# An antibody Fv against a Mesorhizobium Imm1 family immunity protein

Target sequence: MSHPNFIVRAVIDDWHGNLLSDEEVLVPSIEVISDLVGLLNADDRTIVSLFGRNGSSLTIGGGGDRYIVFVSTPDENLWNLTSERSETEKNIVLKIGGQEGDFSTRQIIDRTLAMYAIRSFFTDGTLQPADRWEKQT

Starting VH and VL sequences: VH: QVQLVQSGAEVKKPGASVKVSCKASGYYFEDSSMHWVRQAPGQRLEWMGDIDIFNDSTGYNQKFKGRVTITRDTSASTAYMELSSLRSEDTAVYYCARLFLYVLASWGQGTLVTVSS VL: DIVMTQSPLSLPVTPGEPASISCRSRQSLLDIQGNSRLAWYLQKPGQSPQLLIYKASKRFSGVPDRFSGSGSGTDFTLKISRVEAEDVGVYYCFQYLEDPLTFGGGTKLEIK

A model of the two together, with the target as the first chain:
Amino acid sequence: MSHPNFIVRAVIDDWHGNLLSDEEVLVPSIEVISDLVGLLNADDRTIVSLFGRNGSSLTIGGGGDRYIVFVSTPDENLWNLTSERSETEKNIVLKIGGQEGDFSTRQIIDRTLAMYAIRSFFTDGTLQPADRWEKQT
Amino acid sequence: QVQLVQSGAEVKKPGASVKVSCKASGYYFEDSSMHWVRQAPGQRLEWMGDIDIFNDSTGYNQKFKGRVTITRDTSASTAYMELSSLRSEDTAVYYCARLFLYVLASWGQGTLVTVSS
Amino acid sequence: DIVMTQSPLSLPVTPGEPASISCRSRQSLLDIQGNSRLAWYLQKPGQSPQLLIYKASKRFSGVPDRFSGSGSGTDFTLKISRVEAEDVGVYYCFQYLEDPLTFGGGTKLEIK
């Protein structure tokens, strides 16, 4: 295979009370990934996991045009996508992976930035825009 | 909610061209593809082709080879289908439809194109 | 092209009675995950098609539960448990496994 896309598997959660029922798409198109992100509602559909060829993964969680985006690399490092939001220190509560979490406003990503990052990761696993990705220590 | 609103009915003579528009709302237009399907009177639905909105890549049913051109204007959230060298058998209702999870889930209201001498 | 064949061509039904529509594809519609890429549409008189079922058996959002789909691979069935007057129209099966995308010939459901 010459120049296949980097993402080979996508998974979205589907909660029925305490019961998790994941939905999986193998070798998804970018359009299907966009559709899965569109299903996120921060309630019973809270997380989409995108798995790359090298064992990296990109995770997008939330809904309603408020998302958290991070990448896990094979060396067990985490990279968070950040926004240019104001310096207010007011946290935002989002349900991610079926559990509520507190997130800084800099971690809250709109759909446009989220999809831009997802398209880069889908193509070749790059983290774009480069100046928006911060390694978690 | 997703809406696809098409341009109005057209009457054309054989040999002319027609361009039908499809304005989309309620979803991220540039992240999806748009498909065109027609239905001649009393006939089955017939897929004509598609366009990937993001990269402007098109695919066409070979049945229409060289006569169909699908385009888009991302800033206007609008897709277009142009059919050239019209014949009387091109009289049909033309639909745009949006792909969702691989299936055509949302459809425009249809545009009647009548080709008569 | 994947040829899609429907039967019957016309289906008169008494209101409240069940209806069953068959669709066969010349080739398997199974994707790499084992899902059948088969959809069912209803086109009511004077309207655009509306999606009822996808993946052979999954109801689209807002579709009443009296509609159900079954089958896999090449042989598919749409069932209406209790036909209502608003169900009148032409039903099409549709394959979305490969280009060109193709529809069945249609089944016209009519109230007796």
């Amino acid at each position: 295979m010459s120049h296949p896309n980097f993402i080979v598997r996508a998974v979205i959660d589907d909660w029925h009370g305490n019961l998790l029922s994941d939905e999986e798409v193998l070798v998804p198109s970018i359009e299907v990934i966009s559709d899965l992100v569109g299903l996120l509602n921060a309630d019973d559909r809270t997380i989409v996991s995108l798995f790359g060829r090298n064992g990296s993964s990109l995770t997008i969680g939330g809904g309603g045009d408020r998302y958290i985006v991070f990448v896990s690399t094979p060396d067990e490092n985490l990279w968070n996508l950040t926004s240019e939001r104001s310096e207010t220190e007011k946290n935002i509560v989002l349900k991610i992976g079926g559990q509520e979490g507190d997130f800084s406003t800099r971690q809250i990503i709109d759909r446009t930035l989220a999809m831009y990052a997802i398209r880069s990761f889908f193509t070749d696993g790059t983290l774009q825009p480069a100046d928006r990705w911060e390694k978690q220590t | 909610q997703v809406q696809l609103v098409q341009s109005g009915a057209e009457v054309k003579k054989p040999g002319a061209s027609v361009k039908v528009s499809c304005k989309a709302s309620g979803y991220y237009f540039e992240d999806s593809s748009m498909h065109w399907v027609r239905q001649a009177p009393g006939q089955r639905l017939e897929w004509m082709g598609d366009i990937d909105i993001f990269n402007d890549s098109t695919g066409y049913n070979q049945k229409f080879k060289g006569r169909v051109t699908i385009t888009r204007d991302t800033s206007a959230s609008t897709a277009y289908m142009e059919l050239s060298s019209l014949r009387s058998e091109d009289t049909a209702v033309y639909y745009c439809a949006r792909l969702f999870l691989y299936v055509l889930a949302s459809w425009g209201q249809g545009t009647l194109v009548t080709v008569s001498s | 092209d994947i040829v899609m064949t429907q039967s019957p061509l016309s289906l008169p039904v008494t209101p409240g009675e069940p209806a069953s529509i068959s669709c066969r594809s010349r080739q398997s519609l199974l994707d790499i995950q084992g899902n059948s890429r088969l959809a069912w549409y209803l086109q009511k008189p004077g309207q655009s098609p509306q999606l009822l079922i996808y993946k052979a058996s999954k109801r689209f959002s807002g579709v009443p539960d009296r509609f159900s789909g079954s089958g896999s691979g090449t042989d598919f069935t749409l069932k209406i448990s209790r036909v209502e007057a608003e169900d009148v129209g032409v039903y099409y099966c549709f394959q979305y496994l490969e280009d060109p995308l193709t529809f069945g010939g249609g089944t016209k459901l009519e109230i007796k």

The site on this immunity protein runs from an acidic strand (E23 to L26) through a loop into a helix bearing E31, V32, D35, L36 and L39, with R111 and R119 nearby. Binder residues carry a VH or VL label, and unlabelled residues are the target's. Numbering is sequential along each chain. Every statement about binding here rests on scoring predicted structures, so neither contacts nor outcomes are measured.

## The arginine patch, helix and strand

The first design combines VH D31S and VH F54L, and ranks far worse than the start. VH D31 originally forms salt bridges with R111 and R119, while VH F54 rests against R119. The variant cannot be placed reliably. Losing the charge, the ring or both could be responsible.

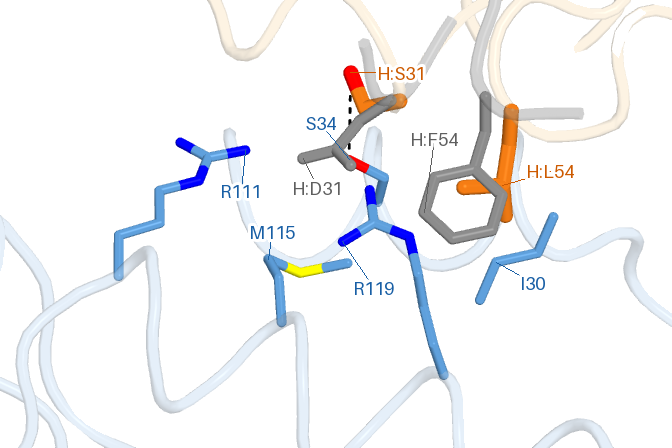
VH D31S and VH F54L near S34, R111 and R119, with old side chains gray, new ones orange and target residues blue. Throughout, dashed lines are the polar contacts of just the one model drawn; the description keeps to bonds found in a majority of the models.

VH F100W, alone, gives a large predicted loss. The phenylalanine lies against D35 and L39, whereas the tryptophan design has no dependable pose. The larger ring may fit poorly among its present neighbours.

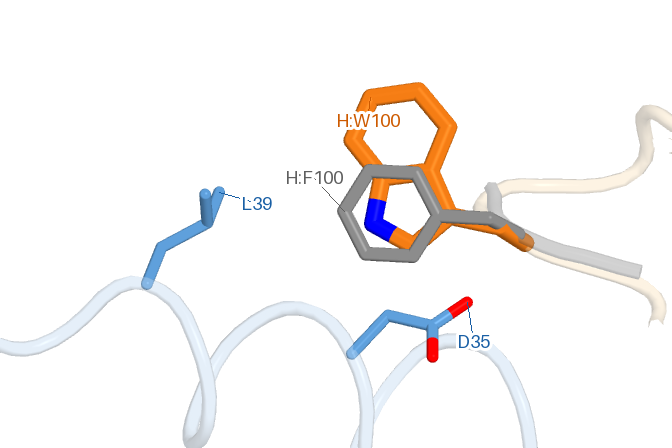
VH F100W beside D35 and L39.

With VH F100H, computed binding goes down sharply. Histidine is smaller and more polar than phenylalanine and may cover L39 less well, though the model is too uncertain to show this.

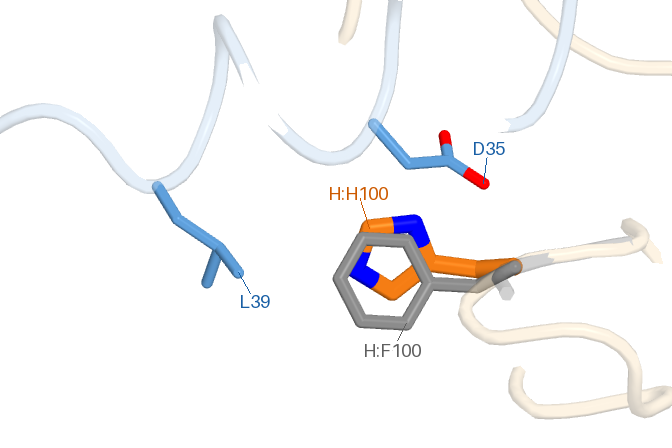
VH F100H laid onto the earlier pose, beside D35 and L39.

VH Y28Q with VL Q33I is far inferior by the score. In the start, VH Y28 leans on R111, and VL Q33 hydrogen-bonds to the backbone of E24 and L26. An isoleucine side chain cannot make such bonds, but without a trustworthy pose neither edit can be singled out.

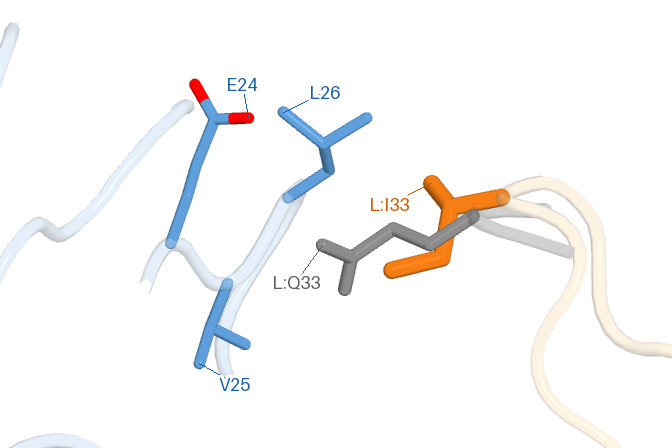
VL Q33I laid onto the earlier pose, along E24, V25 and L26.

VH F100W with VH L101F ranks better than the start and becomes the working design. The leucine touches D35 and L36; VH F101 also reaches V32 and L39, keeping the backbone hydrogen bond to D35. VH W100 contacts D35 but leaves L39, and VH Y28 gains a hydrogen bond to D65.

Since VH F100W alone fares badly, VH L101F makes the difference in this pairing. Its ring plausibly covers the hydrophobic helix face, including the L39 contact that its neighbour gives up.

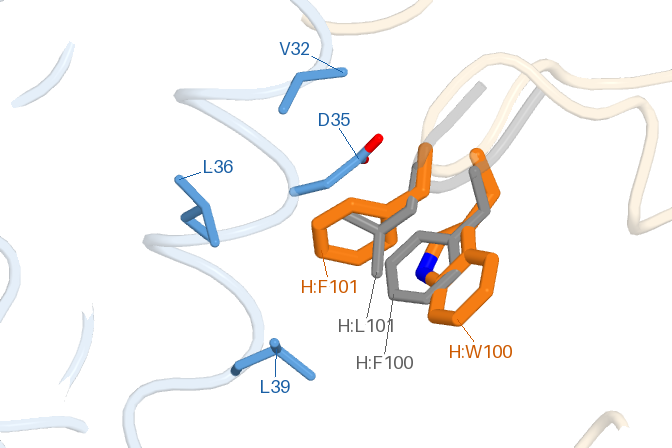
VH L101F and VH F100W against V32, D35, L36 and L39.

## CDR-H3 and the surrounding loops

VH F101E with VH Y102N is predicted to destabilize the complex greatly. The edits remove the ring on the helix face and a tyrosine that contacts V32 and hydrogen-bonds to the S29 backbone. No clear binding mode emerges. Glutamate would probably be unwelcome among hydrophobic residues and beside acidic D35.

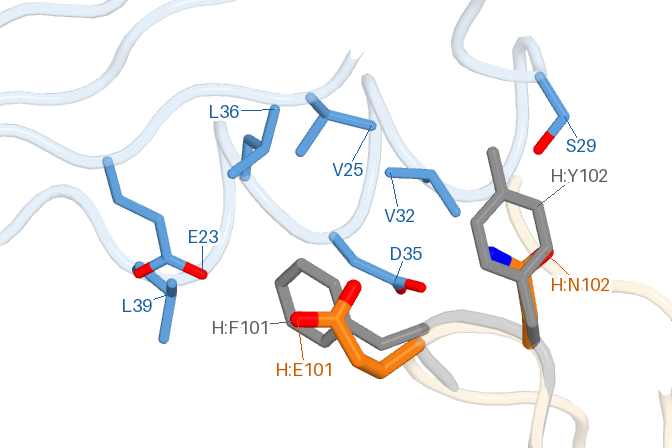
VH F101E and VH Y102N laid onto the earlier pose, near S29, V32, D35 and L39.

VH S57A leaves computed binding essentially unchanged and is not carried forward. Neither side chain makes a lasting target contact, which fits the neutral outcome.

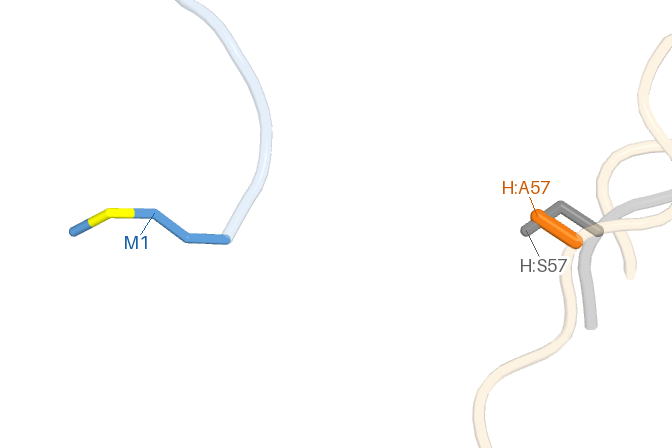
VH S57A with target M1.

Pairing VH Y28R with VL I32W brings a large predicted loss. The tyrosine contacts D65 and R111, and the isoleucine sits against V27. Arginine could repel R111 and tryptophan could crowd the target loop, but the new placement is too doubtful to tell.

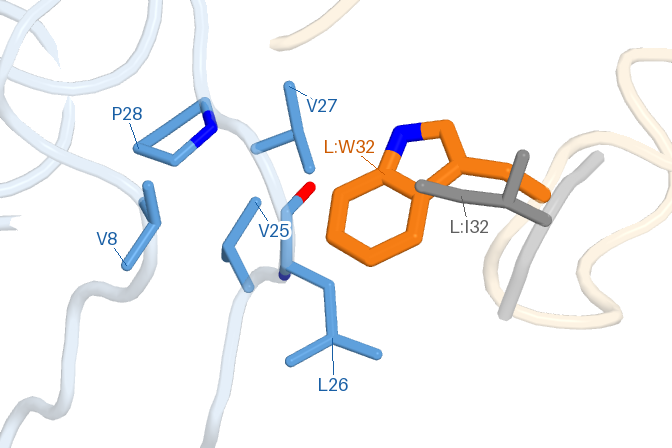
VL I32W laid onto the earlier pose, near V25, L26, V27 and P28.

VH F101L with VL I32Y ranks far worse than the working design. It recreates the VH W100 and VH L101 pairing of the second design, again with no reliable pose. Reduced helix coverage is a reasonable suspect, although a bulkier residue beside V27 may contribute.

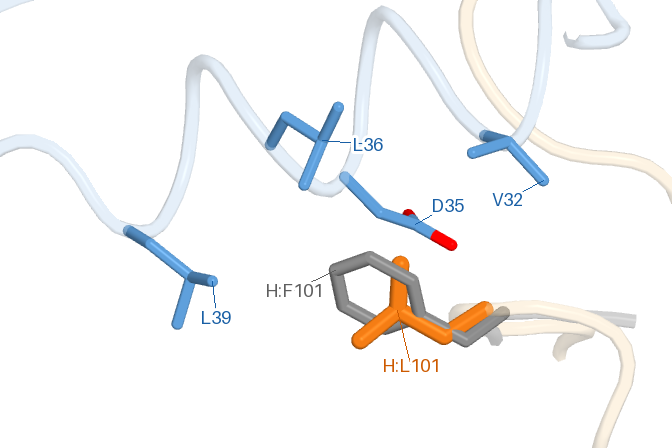
VH F101L against V32, D35, L36 and L39.

Computed binding goes down steeply with VH F54H and VH W100F. The old rings rest on R119 and D35 respectively, and the new contacts are uncertain. Histidine may be a poorer partner for the arginine, or VH F101 may need tryptophan beside it; this design cannot separate the two.

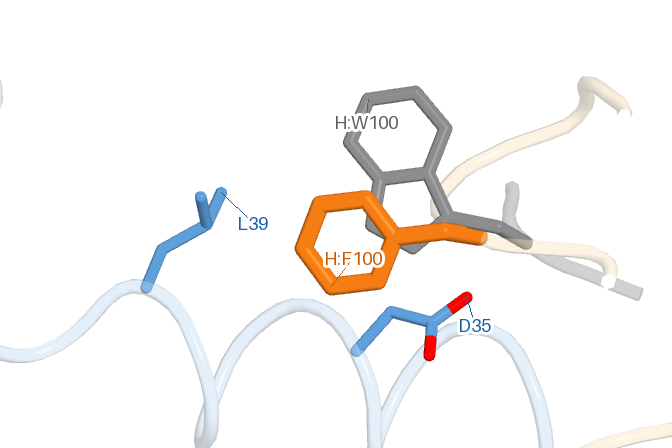
VH W100F beside D35 and L39.

The design carrying VH Y28N and VH Y102I is far inferior by the score. It gives up one tyrosine at D65 and R111 and another at S29 and V32, and finds no convincing pose. Isoleucine has no hydroxyl to offer the S29 backbone, which is one possible cost.

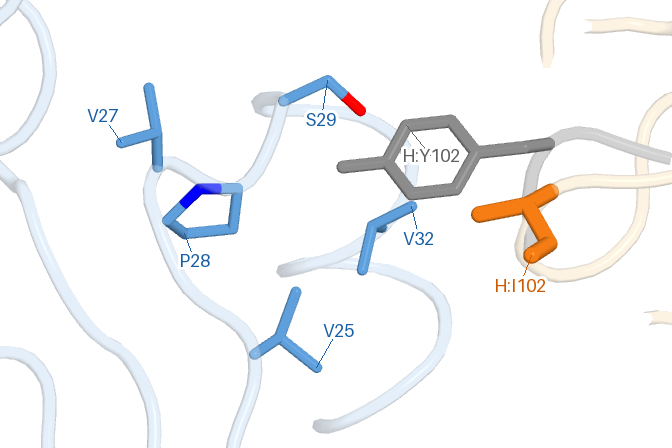
VH Y102I laid onto the earlier pose, near V27, S29 and V32.

VH Y28T with VH F101L is predicted to destabilize the complex severely. Threonine may be too short to reach D65 and R111, though the new contacts cannot be read with confidence. Every design so far with leucine beside VH W100 has fared badly, so VH Y28T need not be the cause.

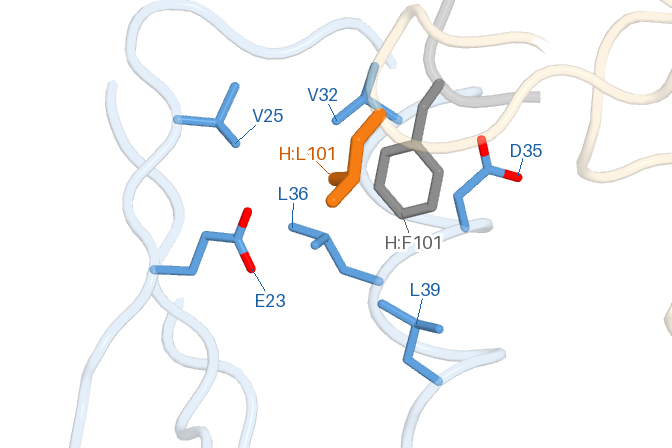
VH F101L near V25, V32, D35, L36 and L39.

## CDR-H3 and CDR-H1 around E31 and R119

VH L99A yields a predicted gain and joins the working design. The leucine only grazes D35, and the alanine has no persistent target contact in this model. Elsewhere, VH Y102 gains a hydrogen bond to S29. Direct contacts do not explain the gain; perhaps the smaller side chain lets the loop settle.

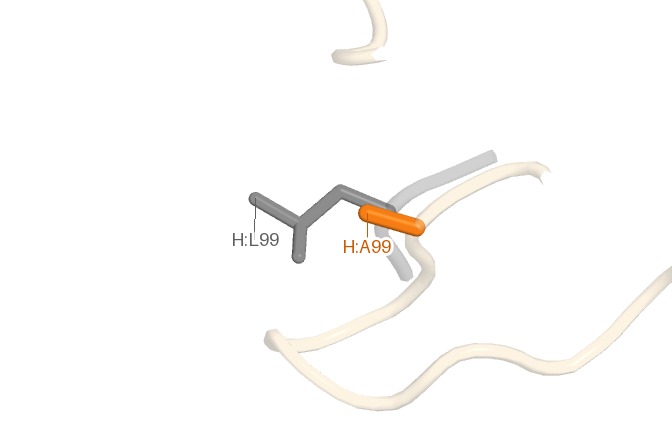
VH L99A, with no target residue close enough to draw.

VH Y28S ranks worse and is set aside. The tyrosine's packing against R111 gives way to glancing contacts with S34, R111 and R119. VH E30 gains a salt bridge to R119, and VH D31 a backbone hydrogen bond to E31. However, the VH D31 salt bridge to R111 and the new VH Y102 bond to S29 disappear, and the losses appear to outweigh the gains.

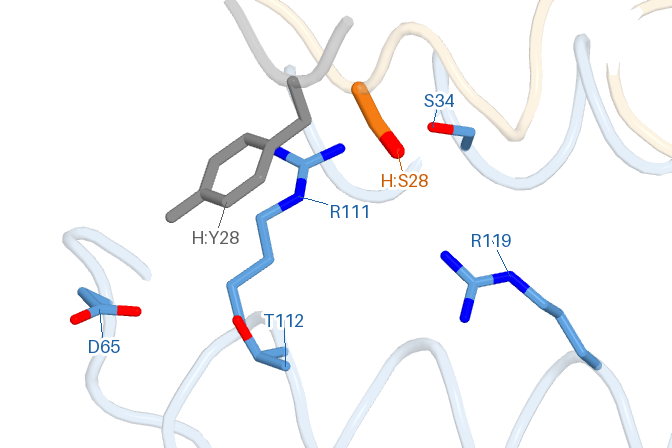
VH Y28S among S34, D65, R111 and R119.

VH Y28S together with VH S33T is superior by the score, and both edits enter the working design. The serine replacing VH Y28 again makes little contact, and the same links form from VH E30 to R119 and from VH D31 to E31, at the cost of the R111 salt bridge. VH S33 hydrogen-bonds to E31, whereas VH T33 merely brushes it. Meanwhile, acidic VH D52 no longer sits close to E31.

Comparison with the previous design credits VH S33T, at least alongside VH S28. Relief of the repulsion between the two acids is a plausible reason.

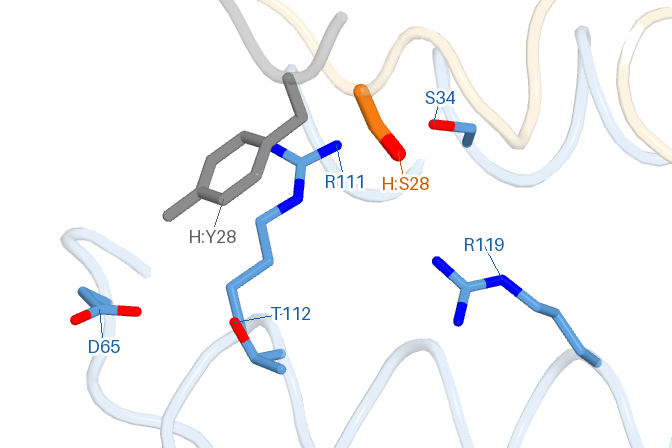
VH Y28S with S34, D65, R111, T112 and R119.

VH F101R with VL Q33K produces a large predicted loss. The old residues cover the hydrophobic helix face and hydrogen-bond to the strand backbone, and the variant has no well-defined pose. Positive charges might seem suited to an acidic site, but these positions probably depend on nonpolar packing and backbone recognition.

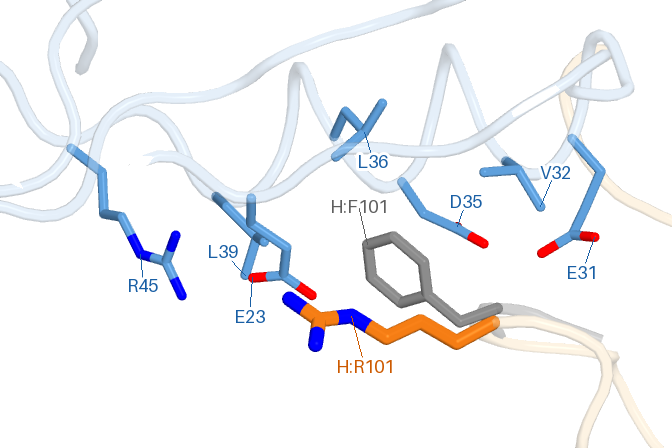
VH F101R laid onto the earlier pose, near E31, V32, D35, L36 and L39.

## The whole interface

The best design carries VH Y28S, S33T, L99A, F100W and L101F, with VL unchanged. It ranks far better than the start, and its interface is predicted with confidence.

Final VH and VL sequences: VH: QVQLVQSGAEVKKPGASVKVSCKASGYSFEDSTMHWVRQAPGQRLEWMGDIDIFNDSTGYNQKFKGRVTITRDTSASTAYMELSSLRSEDTAVYYCARAWFYVLASWGQGTLVTVSS VL: DIVMTQSPLSLPVTPGEPASISCRSRQSLLDIQGNSRLAWYLQKPGQSPQLLIYKASKRFSGVPDRFSGSGSGTDFTLKISRVEAEDVGVYYCFQYLEDPLTFGGGTKLEIK

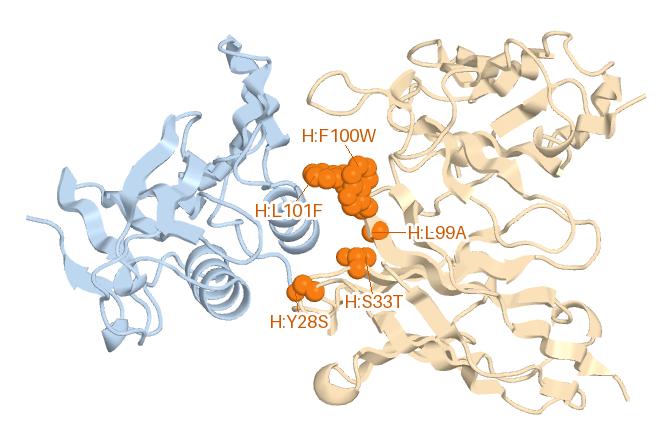
The final complex, with the target pale blue, the binder pale orange and side chains that differ from the start as orange spheres.

On the helix, the predictions favor an aromatic CDR-H3: VH F101 across V32, D35, L36 and L39, flanked by VH W100 on D35 and VH Y102 on V32. VH R98 supplies a salt bridge to D35, and small VH A99, which now rests against E31, is preferred to leucine.

Around R119, they favor acidic VH E30 and VH D31 plus the ring of VH F54, which also meets I30 and F122. VH S28 is favored only in company with VH T33. Along the strand, the best design retains the amide of VL Q33 for backbone hydrogen bonds, VL I32 for packing on L26, and VL K55 for a salt bridge to E23.

The predictions argue against charge at VH 101, leucine there beside VH W100, removing the VH Y102 ring, bulky aromatics at VL 32, and replacing VH F54 or VL Q33. Most of these warnings come from paired edits, so they apply most firmly to the combinations tried.